The binder covers a largely helical patch on the preprotein translocase subunit TatB of a Nitrososphaerota archaeon. A proline, a methionine and neighbouring nonpolar side chains form the middle of this surface, with tyrosines and charged residues around the rim.

Target sequence: MSKEIEISNEEITELETNSSSIDMEGEVCPYPQIIAREELKKIEPGGIVIIKTDHVMATKAVPQSVIEEISKYGIWKSGAGQYKIVLWKKSK

Starting binder sequence: SMKDALLAELVFEFEQLKKVLDEVLAHPKLQQKMADGDEEVNAFVSRFPILEAKIKEFERTRKASEELLKAFIQFTKFMINMGQEFIAEANN

This is the structural model for those sequences.
């Protein structure tokens, strides 16, 4: 089953306007996973967590690590080695 | 103790990952993918020594928290599955 969606440049701009993102550039797994889990605990059901990373492995490892806590996730790729992982927290 | 059990589990999973890494490094098609600059296979290979160093640090110090050990176990298992998928795809 795939919950992954691709995020366009227009979509990521809108998402970041309406939520904060966490800069994890330079951090290696599993540290982004730990931070993603902690942030998901802090936000309301249906809320969004955005993780910035420069490690391609995190784009798969982070969503997998919290897959039971999210309804879907999106990956935005800059094409220059930067990624944004968008996690939608499950609604209650 | 729970921390001793978690650390033993982490070390066991790391030894399994080491076997998978050896197989990836020996596989001719995966060797070619690495030479061609495959982002995911190269990230898998390059992350291994960093993970190894952290696990050896945890073994030496015995100071990692339960939460940190669980995150490393989960990530080590993620890497095992990733490497096994590389091998399975390359064998097709």

The 92-residue minibinder meets the target with its third and fourth helices. All structures and changes in binding here come from computation, not measurement. Each step mutates the best design so far, and only a variant that outranks that design is carried forward.

## Step 1: Phe75→Tyr

Binder Phe75, on helix 4, rests against target Cys29, Pro30, Met57 and Ala61. In the presence of Phe75→Tyr, predicted binding is diminished. Tyrosine keeps those neighbours, while binder Arg47 shifts from target Val28 and Cys29 to His55. The added hydroxyl may be awkward to fit into this mostly nonpolar site.

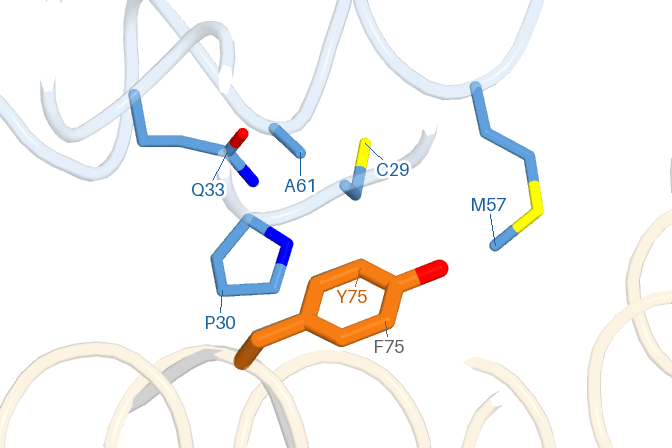
Phe75→Tyr beside target Cys29, Pro30, Met57 and Ala61, with the old side chain gray, the new one orange and target residues blue. These views use one predicted model apiece and draw its polar contacts as dashes; some don't hold up in repeat predictions, and the text doesn't count them.

## Step 2: Glu39→Phe and Met82→Ser

Consider Glu39→Phe with Met82→Ser. Glu39, on helix 3, touches target Val56 and hydrogen-bonds to Tyr83, while Met82, on helix 4, meets target Met57. Relative to the best design so far, computed affinity is sharply lowered. Phe39 retains only Val56, and Ser82 makes no lasting contact. Losing either the glutamate or the methionine packing could be responsible.

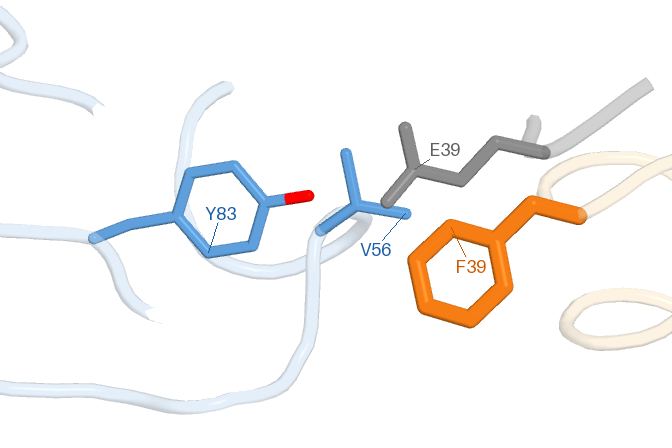
Glu39→Phe with target Val56 and Tyr83.

## Step 3: Ala43→Phe and Met79→Trp

Ala43, on helix 3, only grazes target Val56 and Met57, and Met79, on helix 4, lies against that same methionine. Ala43→Phe with Met79→Trp leaves a much weaker predicted binder. Phe43 reaches target His55 and Val56, and Trp79 stays on Met57, but binder Arg47 loses its hold on the target. The extra bulk probably crowds this region.

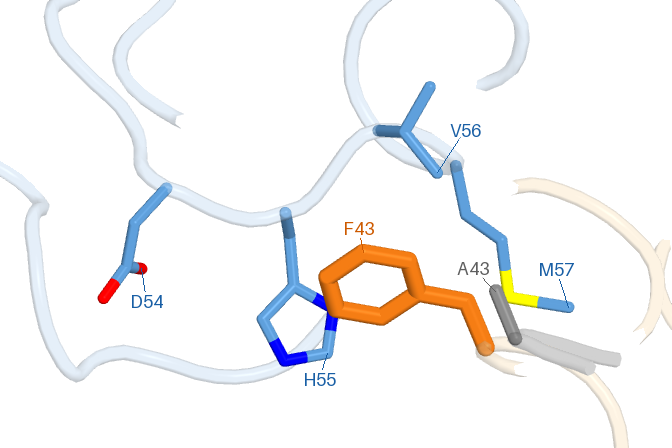
Ala43→Phe with target Asp54, His55, Val56 and Met57.

## Step 4: Ala26→Lys and Phe75→His

Ala26 lies on helix 1, off the interface, whereas Phe75 sits among target Cys29, Pro30, Met57 and Ala61. With Ala26→Lys and Phe75→His present, modelled binding appears essentially unaffected, so neither is kept. His75 gives up Ala61 but hydrogen-bonds to target Gln33, and binder Ile50 meets target Val28. A compact ring with a polar partner may make up for the lost packing.

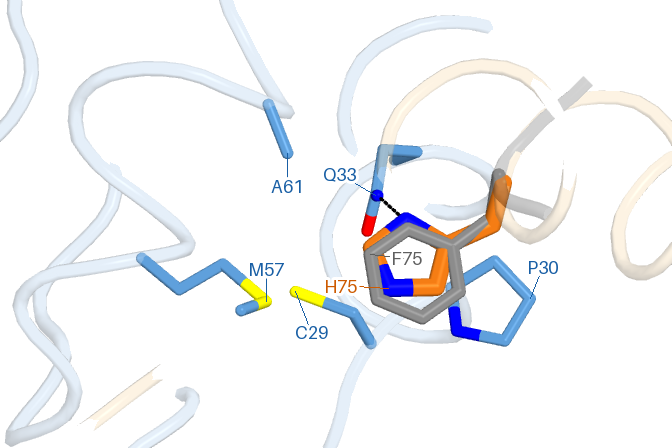
Phe75→His with target Cys29, Pro30, Gln33, Met57 and Ala61.

## Step 5: Ala71→Leu and Gln74→Ala

Take Ala71→Leu with Gln74→Ala, both on helix 4. Ala71 nestles against target Pro30 and Ile34, and Gln74 hydrogen-bonds to the backbone of target Ser65. Predicted affinity falls steeply. The variant cannot be placed reliably on the target, so its contacts are unknown. Crowding by leucine and loss of the hydrogen bond are both plausible causes.

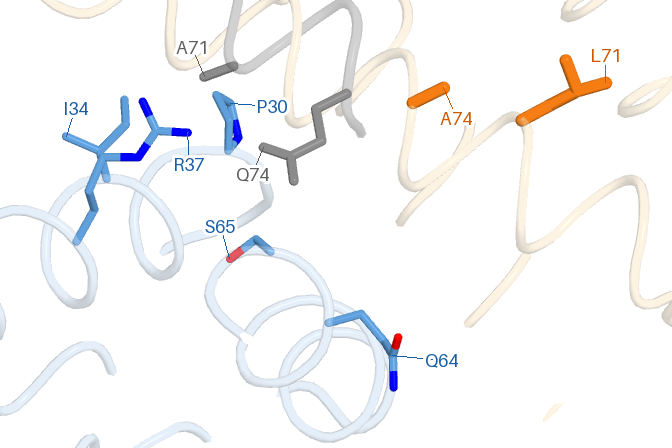
Ala71→Leu and Gln74→Ala with target Pro30, Ile34, Arg37 and Ser65.

## Step 6: Phe78→Asp

The ring of Phe78, on helix 4, lies across target Lys60, Ala61 and Gln64. Phe78→Asp leaves a design expected to bind far more weakly. No dependable model of the complex emerges. Although a lysine is nearby, a short, charged side chain probably cannot replace the ring's broad nonpolar cover.

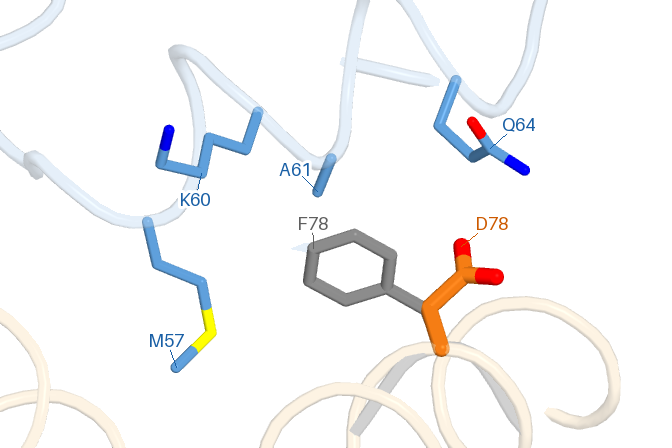
Phe78→Asp, laid onto the earlier design's pose, with target Met57, Lys60, Ala61 and Gln64.

## Step 7: Arg47→Lys and Ala71→Tyr

Arg47, on helix 3, touches target Val28 and Met57 and hydrogen-bonds to the Cys29 backbone. Binder Ala71 faces target Pro30 and Ile34. In the presence of Arg47→Lys and Ala71→Tyr, computed binding is greatly diminished. Lys47 hydrogen-bonds to target His55 and Tyr71 to target Arg37, but binder Gln74 parts from Ser65. The large tyrosine may wedge helix 4 away, though the lysine could also contribute.

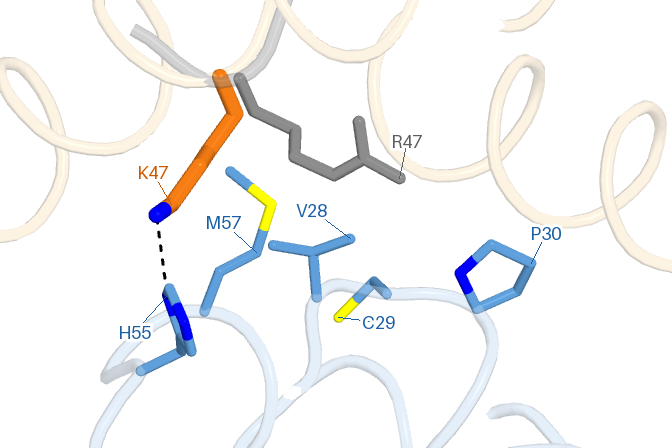
Arg47→Lys with target Val28, Cys29, His55 and Met57.

## Step 8: Glu39→Tyr and Glu40→Asp

Consider Glu39→Tyr with Glu40→Asp. Glu39 contacts target Val56 and Tyr83, and its neighbour Glu40 forms a salt bridge with target Lys60. Modelled affinity is much lower. Asp40 preserves the bridge, but Tyr39 lacks the hydrogen bond to Tyr83, and binder Met79 slips off target Met57. Removing the charge at 39 may be costly, though a shorter acid at 40 could matter too.

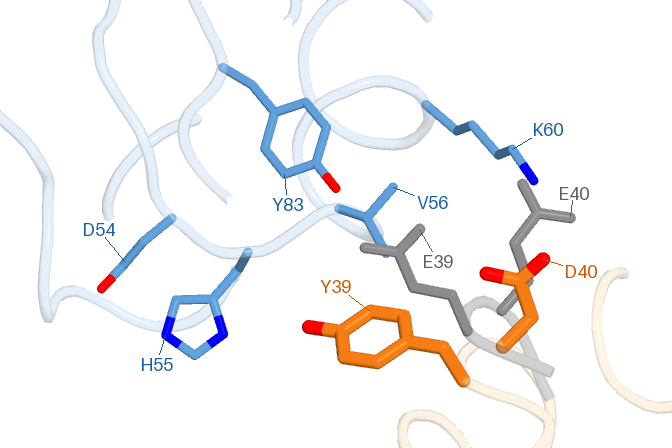
Glu39→Tyr and Glu40→Asp with target Val56, Lys60 and Tyr83.

## Step 9: Glu39→Leu and Phe78→Val

Glu39 sits by target Val56 and Tyr83, while Phe78 covers target Lys60, Ala61 and Gln64. Glu39→Leu with Phe78→Val makes this a far weaker binder in the prediction. Its position on the target is too uncertain to assign contacts. Valine is nonpolar but may be too small to stand in for the ring, and leucine removes an acid as well.

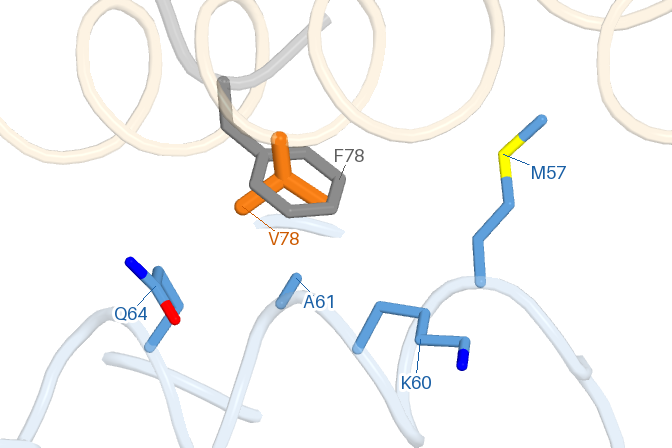
Phe78→Val with target Met57, Lys60, Ala61 and Gln64.

## Step 10: Phe72→Tyr and Phe78→His

On helix 4, Phe72 leans on target Pro30 and Tyr31, and Phe78 on target Lys60, Ala61 and Gln64. With Phe72→Tyr and Phe78→His, predicted binding is strongly diminished. Tyr72 loses Tyr31. His78 keeps the old ring's partners, but the salt bridge from binder Glu40 to Lys60 disappears. One or both sites seem to prefer a less polar ring.

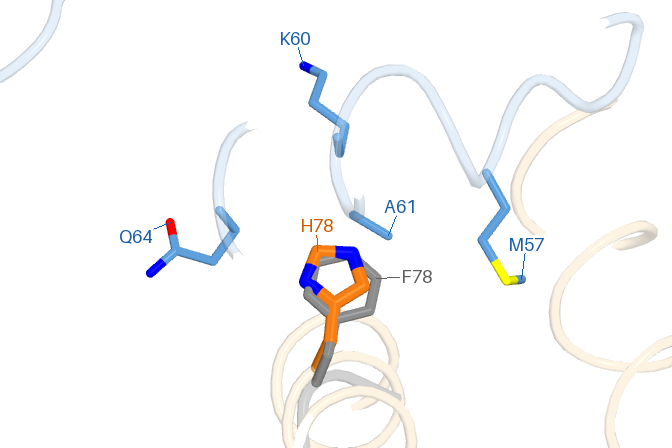
Phe78→His with target Met57, Lys60, Ala61 and Gln64.

## Step 11: Glu39→Asp and Phe75→Met

Take Glu39→Asp with Phe75→Met. The glutamate reaches target Val56 and Tyr83, and the phenylalanine fills the space by target Cys29, Pro30, Met57 and Ala61. Computed affinity drops far below that of the best design so far. Asp39 merely brushes Val56. Met75 keeps the ring's neighbours, but binder Gln74 loses its hydrogen bond to target Ser65. A flexible chain may support the centre less well than a flat ring.

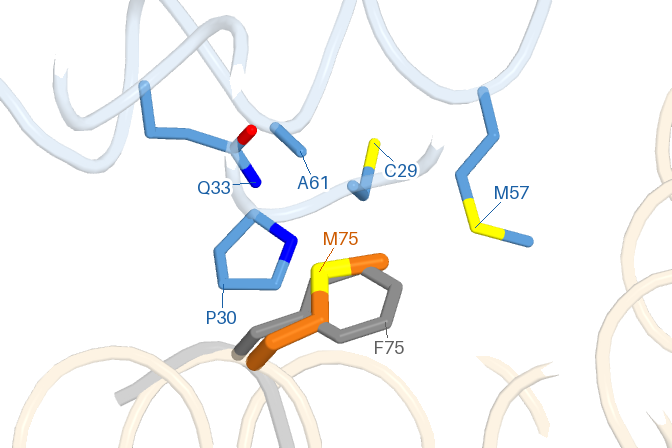
Phe75→Met with target Cys29, Pro30, Met57 and Ala61.

## Step 12: Lys19→Pro and Leu68→Glu

Lys19, on helix 1, has no regular partner on the target, and Leu68, on helix 4, touches target Tyr31. Lys19→Pro with Leu68→Glu leaves a stronger predicted binder, and both are carried forward. Glu68 still lies against Tyr31 and now hydrogen-bonds to it. Binder Lys54 also meets that tyrosine, and Phe78 reaches target Met57. A polar partner for Tyr31 is a likely benefit, although the proline's share cannot be separated.

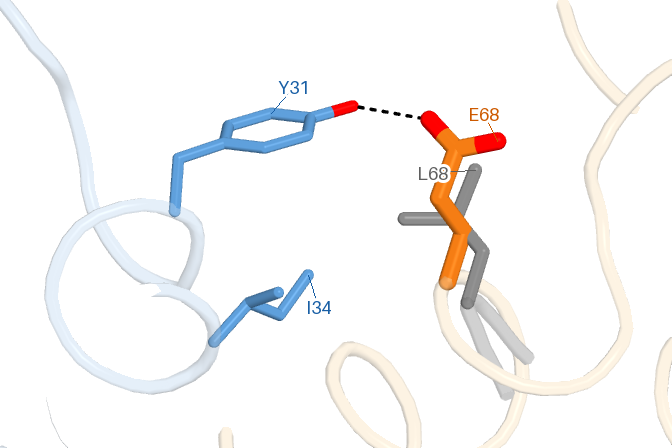
Leu68→Glu with target Tyr31 and Ile34.

## Step 13: Gln74→Glu

In the best design so far, Gln74 simply rests against target Ser65. In the presence of Gln74→Glu, modelled binding appears enhanced, and the mutation is kept. Glu74 adds a hydrogen bond to Ser65 and a salt bridge with target Arg37. The two side chains are nearly the same shape, so the gain probably comes from placing a negative charge beside the arginine.

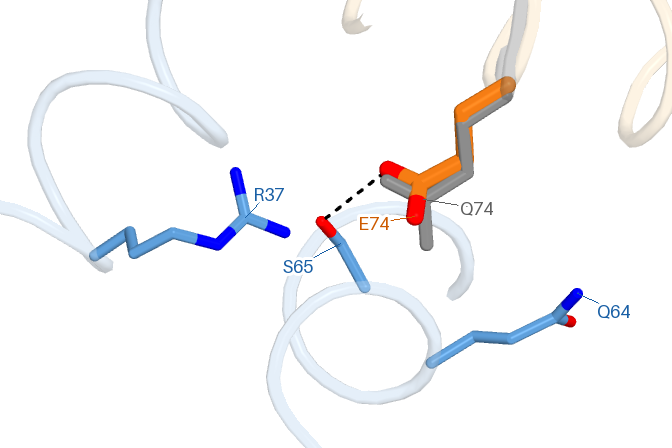
Gln74→Glu with target Arg37, Gln64 and Ser65.

## Step 14: Glu39→Asp

Consider Glu39→Asp alone. Glu39 now forms a salt bridge with target Lys77, besides contacting Val56 and Tyr83. Predicted affinity is neither clearly raised nor lowered, and glutamate stays. Asp39 only skims Val56 and Tyr83, so the contacts do not explain the tie; a nearby negative charge may suffice. This points to Met75 as the likelier burden in step 11, though the background differs.

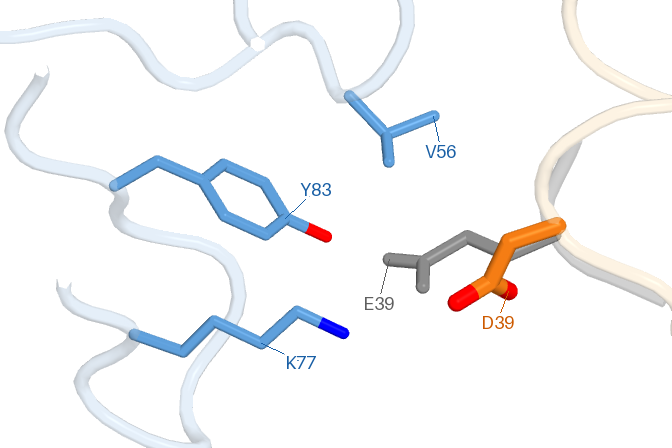
Glu39→Asp with target Val56, Lys77 and Tyr83.

## Step 15: Lys54→Arg and Ala71→Ile

Lys54, on helix 3, lies against target Tyr31, and Ala71 against target Pro30 and Ile34. Lys54→Arg with Ala71→Ile leaves a binder computed to be much weaker. Arg54 hydrogen-bonds to Tyr31, and Ile71 extends to target Gln33 and Arg37, while binder Glu68 loses its packing against Tyr31. The added contacts at 71 may reflect crowding, as every larger residue tried there accompanies a steep loss.

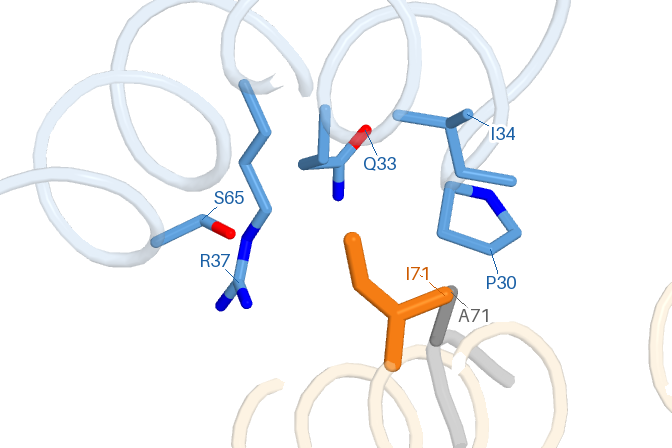
Ala71→Ile with target Pro30, Gln33, Ile34 and Arg37.

## Step 16: Glu39→Phe

Glu39 engages target Val56, Lys77 and Tyr83. With Glu39→Phe alone, predicted binding is diminished. The ring makes only glancing contact with Val56 and Tyr83 and can form neither the salt bridge nor the hydrogen bond. Since aspartate also loses these bonds without apparent cost, the missing charge or the added bulk is the likelier cause.

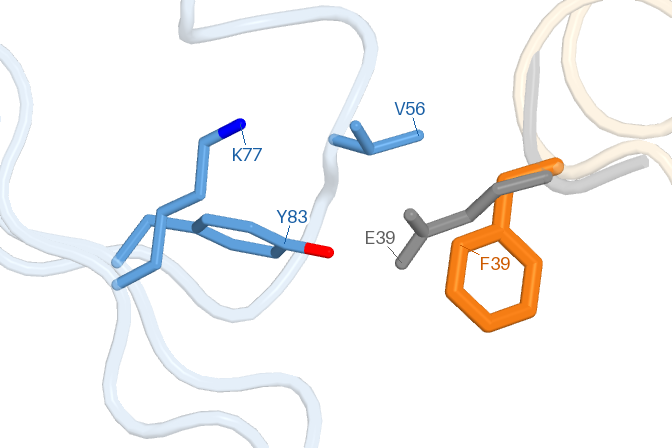
Glu39→Phe with target Val56, Lys77 and Tyr83.

## Step 17: Ala43→Val and Glu74→Thr

Take Ala43→Val with Glu74→Thr. Ala43 is just within reach of target Val56 and Met57, and Glu74 bonds to target Arg37 and Ser65. Expected affinity is greatly lowered. Val43 presses on Met57, binder Met79 loses that contact, and Thr74 no longer engages the target. Losing the glutamate's bonds probably matters, and crowding by valine may add to the cost.

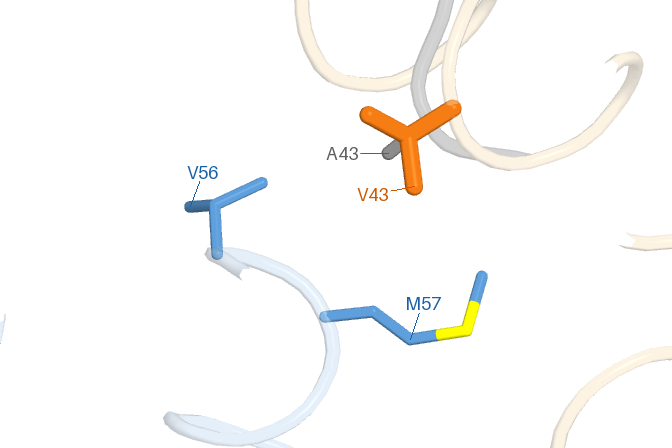
Ala43→Val with target Val56 and Met57.

## Step 18: Arg47→His and Leu51→His

On helix 3, Arg47 lies against target Val28 and Met57, while Leu51 makes no persistent contact with the target. Arg47→His with Leu51→His leaves a stronger binder in the prediction, and both are kept. His47 has the same partners, His51 stays off the target, and binder Phe78 and Met79 lose touch with Met57. These contacts do not account for the gain, and neither mutation can be credited alone.

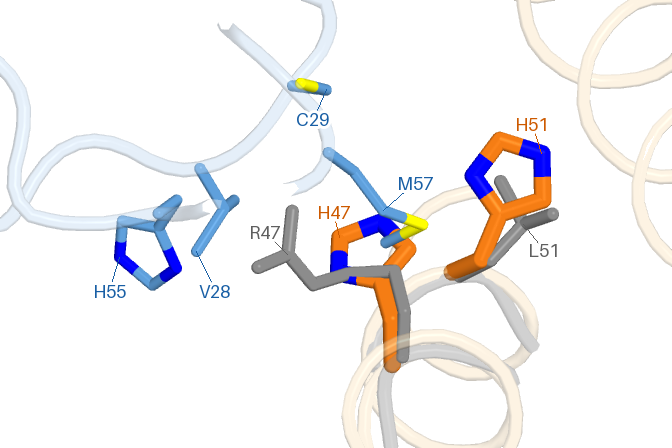
Arg47→His and Leu51→His with target Val28, Cys29, His55 and Met57.

## The best design overall

The variant from step 18 ranks highest, with predicted binding far better than that of the start and a confidently modelled interface. It carries Lys19→Pro, Arg47→His, Leu51→His, Leu68→Glu and Gln74→Glu.

Final binder sequence: SMKDALLAELVFEFEQLKPVLDEVLAHPKLQQKMADGDEEVNAFVSHFPIHEAKIKEFERTRKASEEELKAFIEFTKFMINMGQEFIAEANN

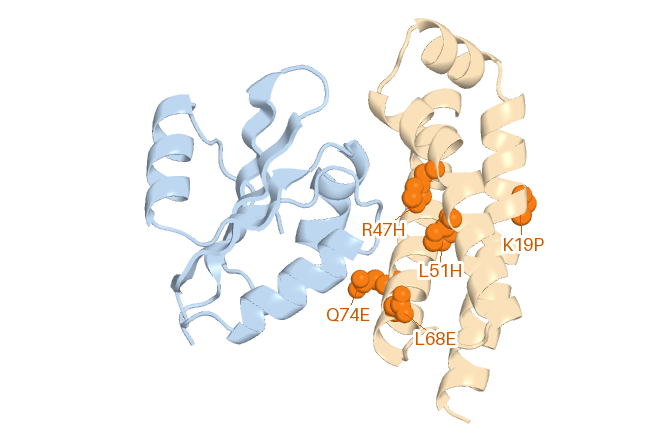
The whole final complex, with the target pale blue, the binder pale orange and side chains that differ from the start as orange spheres.

## What this target wants

The predictions favor an aromatic centre on helix 4: Phe72 against target Pro30 and Tyr31, Phe75 between target Pro30 and Met57, and Phe78 across target Lys60, Ala61 and Gln64. Histidine appears tolerable at 75, but variants with tyrosine or methionine there rank lower, as do all those replacing Phe78. Beside this centre, binder His47 and Met82 cover target Met57.

At the rim, the predictions favor acids: Glu74 for target Arg37 and Ser65, Glu68 for target Tyr31, Glu40 for target Lys60, and glutamate or aspartate at 39 near target Lys77. Only the gain from Glu74 is isolated by a single mutation.

Binder positions 43 and 71 look best left as alanine, although larger residues there are tested only alongside other mutations. The predictions argue against adding bulk at these sites, trading the acid at 39 for a large uncharged residue, or giving up the nonpolar ring at 78.